The target is a DNA-binding XRE family transcriptional regulator from Bacillaceae: MKELNNINEKLRYLRESNGLKSKFVAKKIGVSPGTYSEFETGKRNPRIEHLIVLRDLYNISLDDLFFNDIIAKRDLKQKECIS

The starting design is a 64-residue minibinder: PPPESARYSRAKLVYAIRTLVAMPPSRDVLRAMKRAIRIVRDVPSVSPRAKRRLRRRYREVAAQ

Predicted complex (target, then binder):
Amino acid sequence: MKELNNINEKLRYLRESNGLKSKFVAKKIGVSPGTYSEFETGKRNPRIEHLIVLRDLYNISLDDLFFNDIIAKRDLKQKECIS
Amino acid sequence: PPPESARYSRAKLVYAIRTLVAMPPSRDVLRAMKRAIRIVRDVPSVSPRAKRRLRRRYREVAAQ
Repeated sequence: MKELNNINEKLRYLRESNGLKSKFVAKKIGVSPGTYSEFETGKRNPRIEHLIVLRDLYNISLDDLFFNDIIAKRDLKQKECIS
Repeated sequence: PPPESARYSRAKLVYAIRTLVAMPPSRDVLRAMKRAIRIVRDVPSVSPRAKRRLRRRYREVAAQ
């Protein structure tokens, strides 16, 4: 199973899994689409002001962004609905 | 199970520390700081200065 331990890869996963376009997220956090692309590839890291908006946009915690494997955590949430 | 620290490069941990110590105080920040402190405890590649800064800021935020 692939683990997403990298904040940059997590941003791409969260955007794609929520059906959002890069330009939309870039506009939401106040950066150019090129800058946002660099956040997803790892060329740059988001700053504090961007992380605050992204946390709220995806309704996740800083633990999720920095430390948790969000793919495994998403799987657990799906099982939560069954139990 | 492998130690939690094995999942993270030094660069990721340094970025997390720098970001967390500068974040506005919140319960979410406190939880992430507490986890970061646990993770970096056993990571010699993260400088003692960075670890001290994280712990100091955690205490400051927790006291509020």

The site on the target is a largely helical, hydrophobic surface formed by Ile7, Ile48, Leu51, Ile52, Leu62, Phe66 and Phe67, accompanied by polar residues such as Asn5, Asn45, Arg55, Asp63 and Asn68. The binder meets it with its first two helices and the adjoining loops. All structures and changes in binding described here come from computation, with none measured experimentally. Each design is made from, and compared with, the best one so far, called the incumbent.

## Design 1: Y15R

Y15R is predicted to diminish binding sharply. In the binder's first helix, Tyr15 lies against target Ile7, Asn45 and Phe66 and hydrogen-bonds to the backbone of Pro46. Arginine keeps only Asn45, and its new hydrogen bond there apparently cannot replace the ring's hydrophobic packing and the backbone bond.

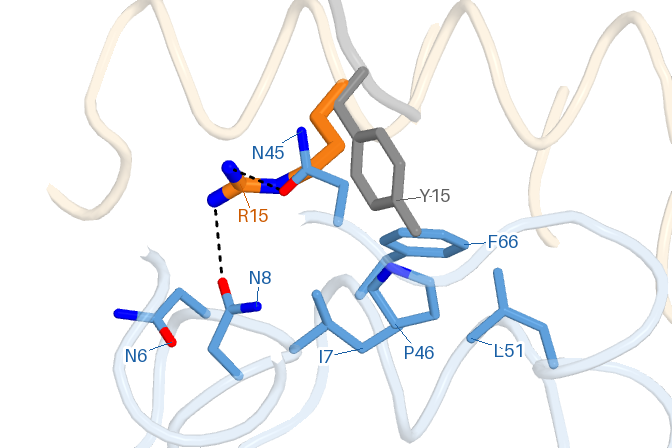
Y15R, with the old side chain in gray, the new one in orange, and target residues including Ile7, Asn45, Pro46 and Phe66 in blue. In every panel, a dashed line is a polar contact in that particular model; only those that persist from model to model count as bonds in the text.

## Design 2: Y15P+R35E

Y15P+R35E is computed to be highly unfavorable, and the binder cannot be placed reliably. It gives up both Tyr15 and Arg35, which contacts target Phe67 and hydrogen-bonds to Asn68. Proline may also distort the first helix, but the effects cannot be separated.

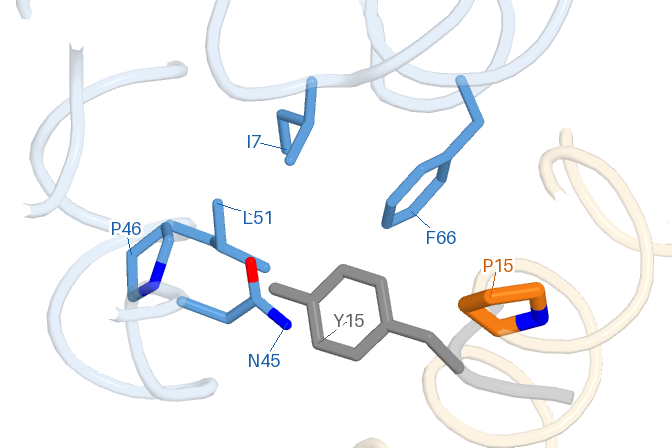
Y15P beside target Ile7, Asn45, Pro46 and Phe66.

## Design 3: Y15L+V29L

With Y15L+V29L, predicted binding falls steeply. Binder Leu29 retains valine's contact with target Leu62, whereas Leu15 only grazes target Ile7. This suggests that hydrophobicity alone is insufficient at position 15, although V29L may share the cost.

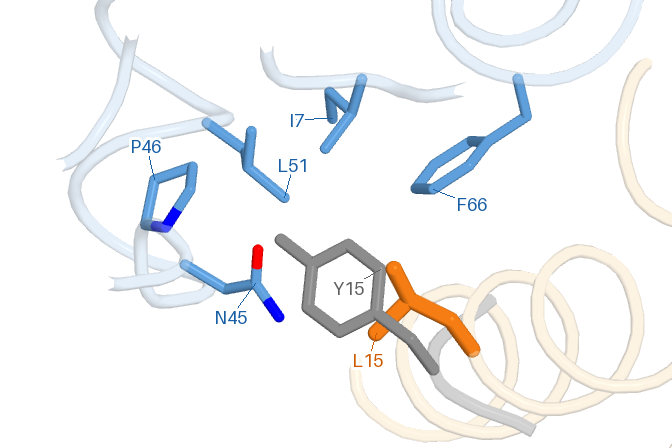
Y15L near target Ile7, Asn45 and Phe66.

## Design 4: D28L

The substitution D28L is computed to be strongly unfavorable. Asp28, in the binder's second helix, forms a salt bridge with target Arg55, rests against Ser61 and Leu62, and hydrogen-bonds to the Leu62 backbone. Leucine finds no lasting contact, probably because this spot calls for a negative charge and a hydrogen-bond acceptor.

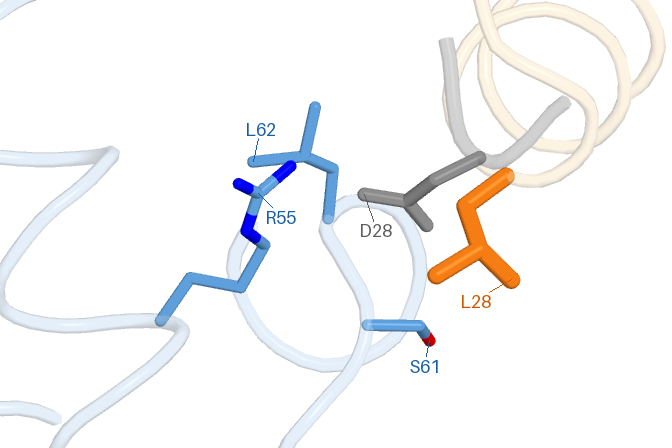
D28L with target Arg55, Ser61 and Leu62.

## Design 5: M23F

M23F is predicted to boost binding, and this design becomes the incumbent. From the loop between the binder's first two helices, Met23 touches target Ile48, Ile52 and Leu62. Phenylalanine keeps these partners and also reaches Leu51, while binder Leu20 gains contact with target Phe67. The broad, rigid ring plausibly fills this aliphatic patch better than flexible methionine.

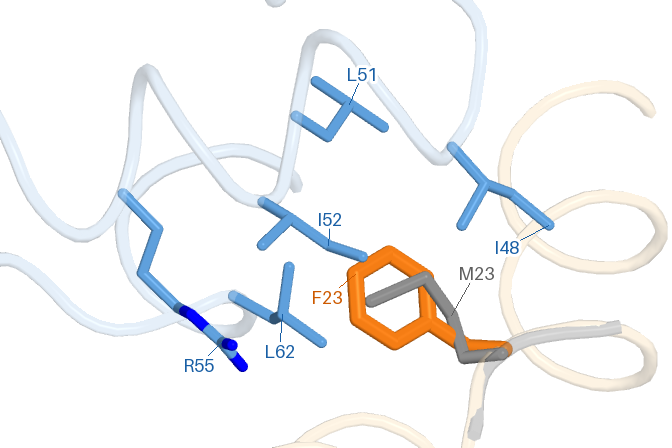
M23F among target Ile48, Leu51, Ile52 and Leu62.

## Design 6: A16L+A32K

Together, A16L+A32K are predicted to diminish binding greatly, leaving no dependable model of the complex. In the incumbent, Ala16 sits against target Phe66 and Phe67, and Ala32 against target Leu62. Larger side chains at either position may hold the helices away from the surface.

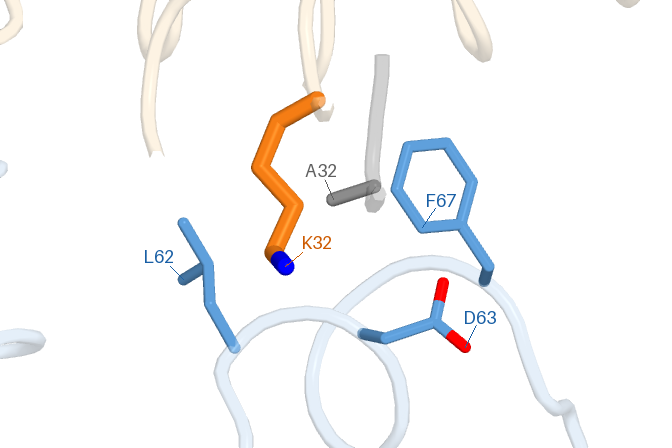
A32K beside target Leu62, Asp63 and Phe67.

## Design 7: R7M+A32K

R7M+A32K is computed to be very unfavorable, and the binder's placement is uncertain. Methionine replaces an arginine that hydrogen-bonds to the backbone of target Phe67, and lysine again replaces the alanine facing target Leu62. The recurrence casts suspicion on A32K without isolating it.

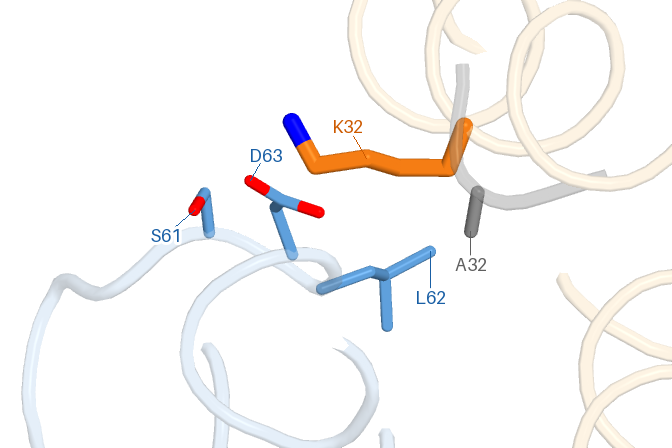
A32K with target Ser61, Leu62 and Asp63.

## Design 8: R35Y

R35Y is predicted to diminish binding. The incumbent's Arg35 forms a salt bridge with target Asp63 in addition to meeting Phe67 and Asn68. Tyrosine preserves the Phe67 packing and the Asn68 hydrogen bond but loses the bridge. Binder Arg31 pairs with Asp63 instead, while binder Asp28 comes close to that like charge, so poorer electrostatics may account for the loss.

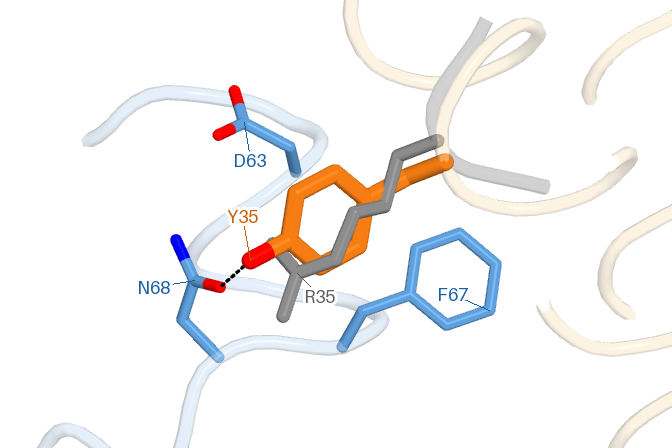
R35Y near target Asp63, Phe67 and Asn68.

## Design 9: F23E

For F23E, the computed effect is severely unfavorable, and no clear bound arrangement emerges. Glutamate would put a charge where the binder's ring meets target Ile48, Leu51, Ile52 and Leu62. These side chains presumably offer nothing to repay the cost of stripping water from a carboxylate.

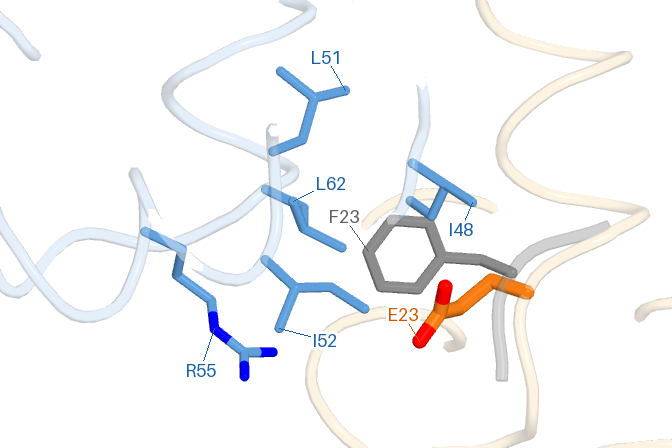
F23E among target Ile48, Leu51, Ile52 and Leu62.

## Design 10: V29I+A32E

V29I+A32E is predicted to diminish binding markedly. Both original residues lean on target Leu62, which Ile29 now scarcely reaches. Binder Glu32 hydrogen-bonds to the Leu62 backbone but lies near the like charge of target Asp63. Binder Leu20 also loses target Phe66 and Phe67, and Phe23 trades target Leu51 for Arg55, suggesting that bulk or repulsion disturbs the wider fit.

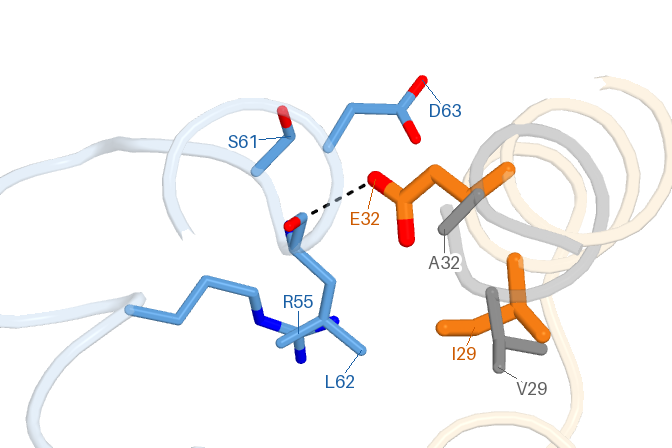
V29I+A32E with target Arg55, Leu62 and Asp63.

## Design 11: Y8M+A32F

The pair Y8M+A32F is computed to be highly unfavorable and yields no trustworthy docked structure. It removes the binder's Tyr8 ring from target Phe67 and adds a ring where Ala32 meets target Leu62. Position 32 may lack room even for uncharged bulk, though Y8M could contribute.

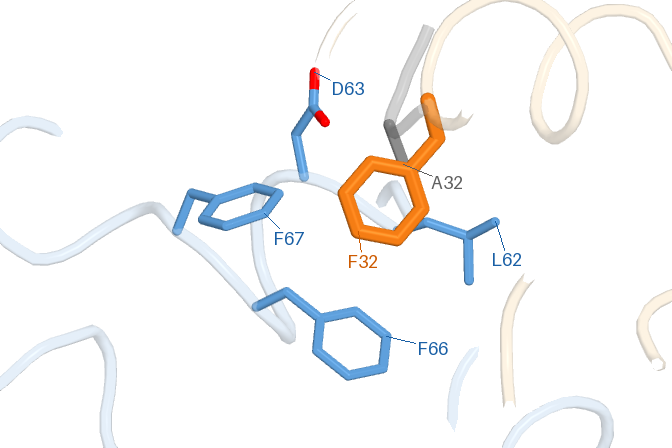
A32F beside target Leu62, Asp63, Phe66 and Phe67.

## Design 12: K12D+A22T

K12D+A22T leaves predicted binding essentially unchanged, and neither substitution is kept. Binder Lys12 rests on target Asn6, whereas aspartate only brushes Asn5 and Asn6. Binder residue 22 skims target Ile48 as either alanine or threonine. Tolerance of a charge reversal suggests that position 12 need not be positive.

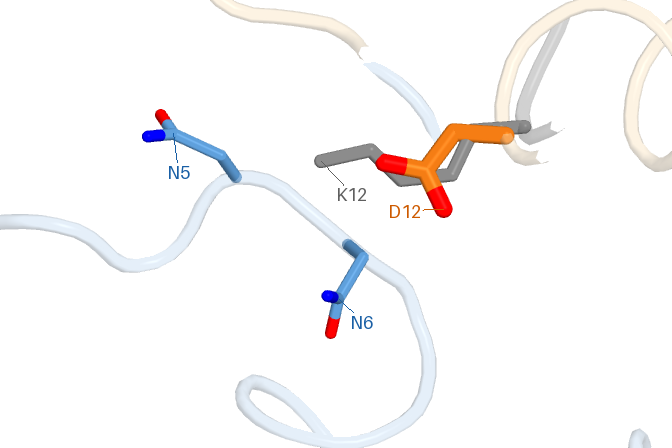
K12D near target Asn5 and Asn6.

## Design 13: P24R+A36I

P24R+A36I is predicted to diminish binding substantially. Arginine loses the contact that binder Pro24 makes with target Ile52, while Ile36, like alanine, touches target Phe67. Farther away, binder Tyr15 parts from target Ile7, and binder Ala32 from target Leu62. Either a looser loop or crowding at position 36 could shift the binder.

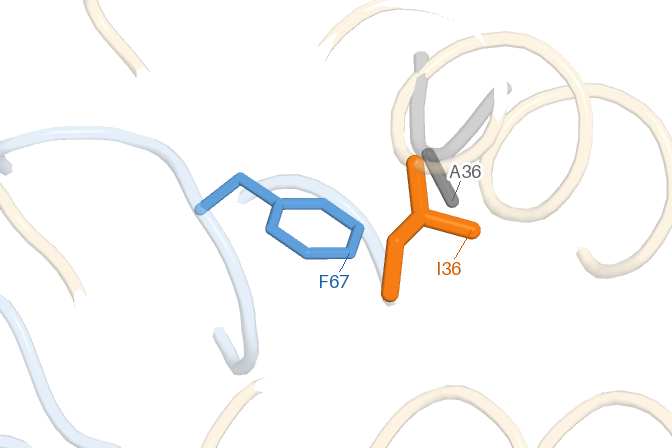
A36I beside target Phe67.

## Design 14: R7F+L20A

The computed effect of R7F+L20A is unfavorable. Binder Phe7 loses arginine's hydrogen bond to the target's Phe67 backbone and only glances off Leu4. Binder Ala20 seems too short to reach target Phe66 and Phe67 as leucine does. The bridge from binder Arg35 to target Asp63 also disappears, and either substitution could be responsible.

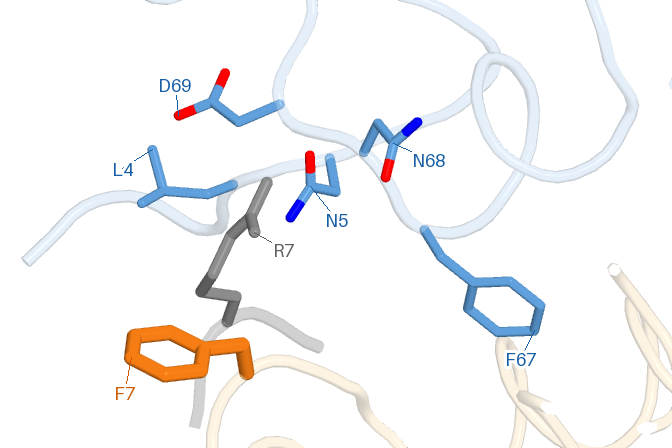
R7F with target Leu4, Asn5 and Phe67.

## Design 15: Y15R

Y15R, now made alongside Phe23, is again predicted to diminish binding sharply. Of tyrosine's target partners, arginine retains only Asn45, and binder Arg35 loses its salt bridge to target Asp63. Fuller packing at position 23 apparently does not make the tyrosine dispensable.

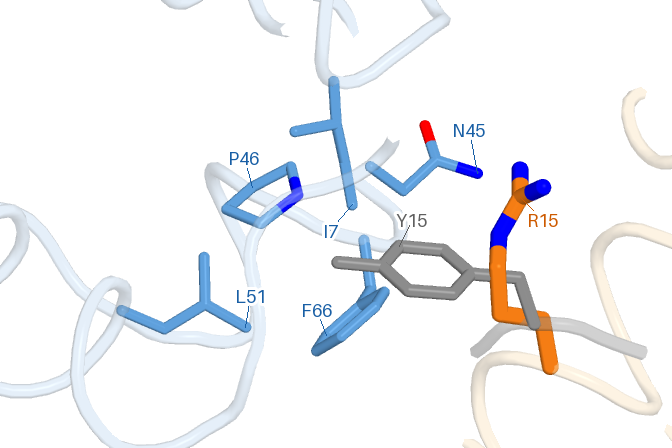
Y15R near target Ile7, Asn45, Pro46 and Phe66.

## Design 16: Y15E+A16Y

Y15E+A16Y is computed to be strongly unfavorable. Binder Tyr16 keeps alanine's contacts with target Phe66 and Phe67 and adds a hydrogen bond to the Ile7 backbone, so a large residue can be modelled here. Binder Glu15, however, retains only a faint contact with target Asn45. A tyrosine one position along seems unable to stand in for Tyr15.

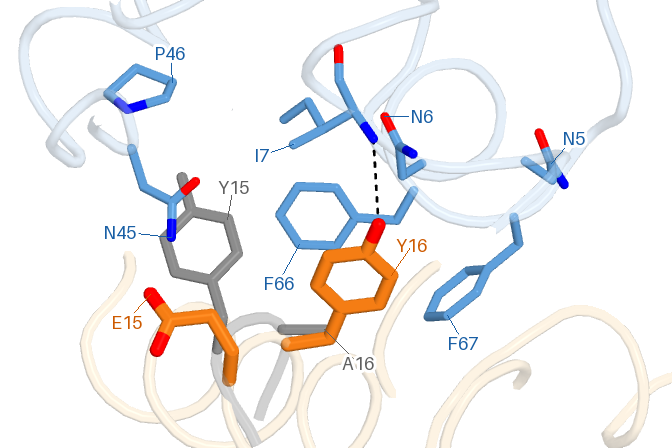
Y15E+A16Y with target Ile7, Asn45, Phe66 and Phe67.

## Design 17: Y15N+F23I

With Y15N+F23I, binding is predicted to diminish greatly, and the bound geometry is unresolved. The binder loses the ring against target Ile7 and Phe66 along with the ring against the patch around target Leu51. The smaller replacements probably cover these surfaces poorly, but their separate costs are unknown.

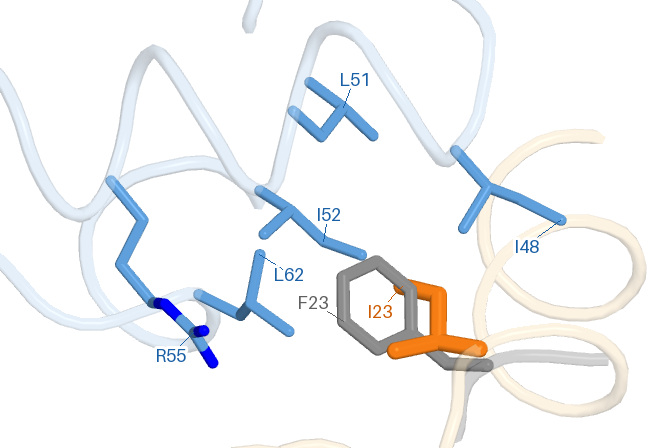
F23I among target Ile48, Leu51, Ile52 and Leu62.

## Design 18: F23S

F23S is computed to be unfavorable. Of the ring's target partners, serine keeps only Ile48, which binder Thr19 now also touches. Binder Leu20 and Val29 lose target Phe67 and Leu62, respectively. The penalty is milder than for F23E, perhaps because underfilling a hydrophobic patch costs less than placing a charge in it.

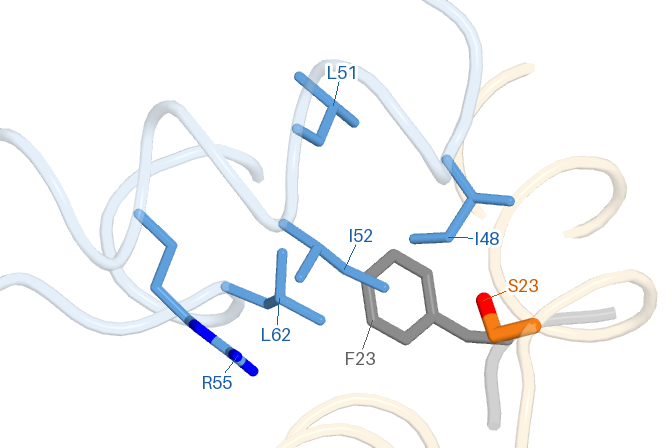
F23S with target Ile48, Leu51, Ile52 and Leu62.

## Design 19: Y8F+K12Q

Y8F+K12Q is predicted to boost binding, and both substitutions are kept. Binder Phe8 stays against target Phe67 without tyrosine's hydrogen bond to its backbone. Binder Gln12 maintains contact with target Asn6 and hydrogen-bonds to the Asn5 backbone, as lysine does in the starting design but not in the incumbent. The ring may matter more than the hydroxyl at position 8, and a neutral amide may suit the target's asparagine loop, but neither substitution can be credited alone.

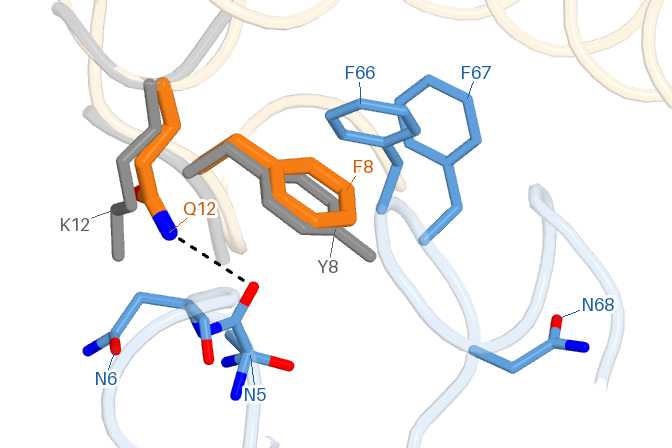
Y8F+K12Q near target Asn5, Asn6 and Phe67.

## The final design and the demands of the site

The best design overall, design 19, carries Y8F+K12Q+M23F and is predicted to bind far better than the start, with a confidently modelled interface: PPPESARFSRAQLVYAIRTLVAFPPSRDVLRAMKRAIRIVRDVPSVSPRAKRRLRRRYREVAAQ

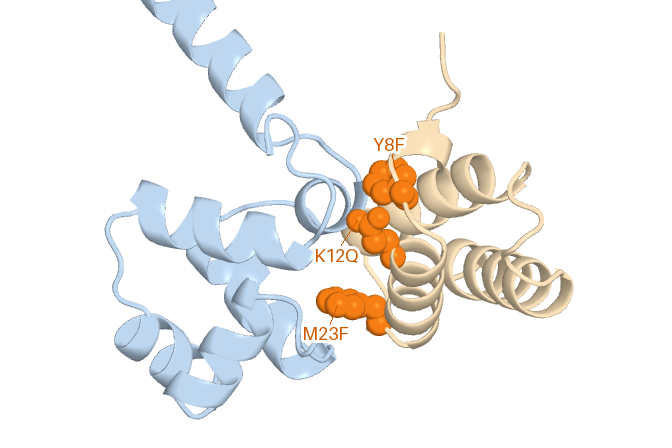
The final complex, with the target in pale blue, the binder in pale orange, and the side chains changed by Y8F+K12Q+M23F as orange spheres.

The predictions favor aromatic anchors at binder positions 15 and 23. Tyrosine at 15 covers target Ile7 and Phe66 while bonding to the Pro46 backbone, and phenylalanine at 23 spans target Ile48, Leu51, Ile52 and Leu62. Around them, binder Phe8, Thr19, Leu20, Pro24, Val29 and Ile39 extend the packing. Alanine appears suitable at 16, 32 and 36, although larger residues there are tested only alongside other substitutions.

Among polar contacts, the predictions favor binder Asp28 opposite target Arg55 and binder Arg35 opposite target Asp63, with Arg7 and the seemingly more tolerant Gln12 bonding to the target backbone. They argue against replacing Tyr15, putting a charged or small polar residue at 23, removing either salt bridge, or adding bulk or charge at 32.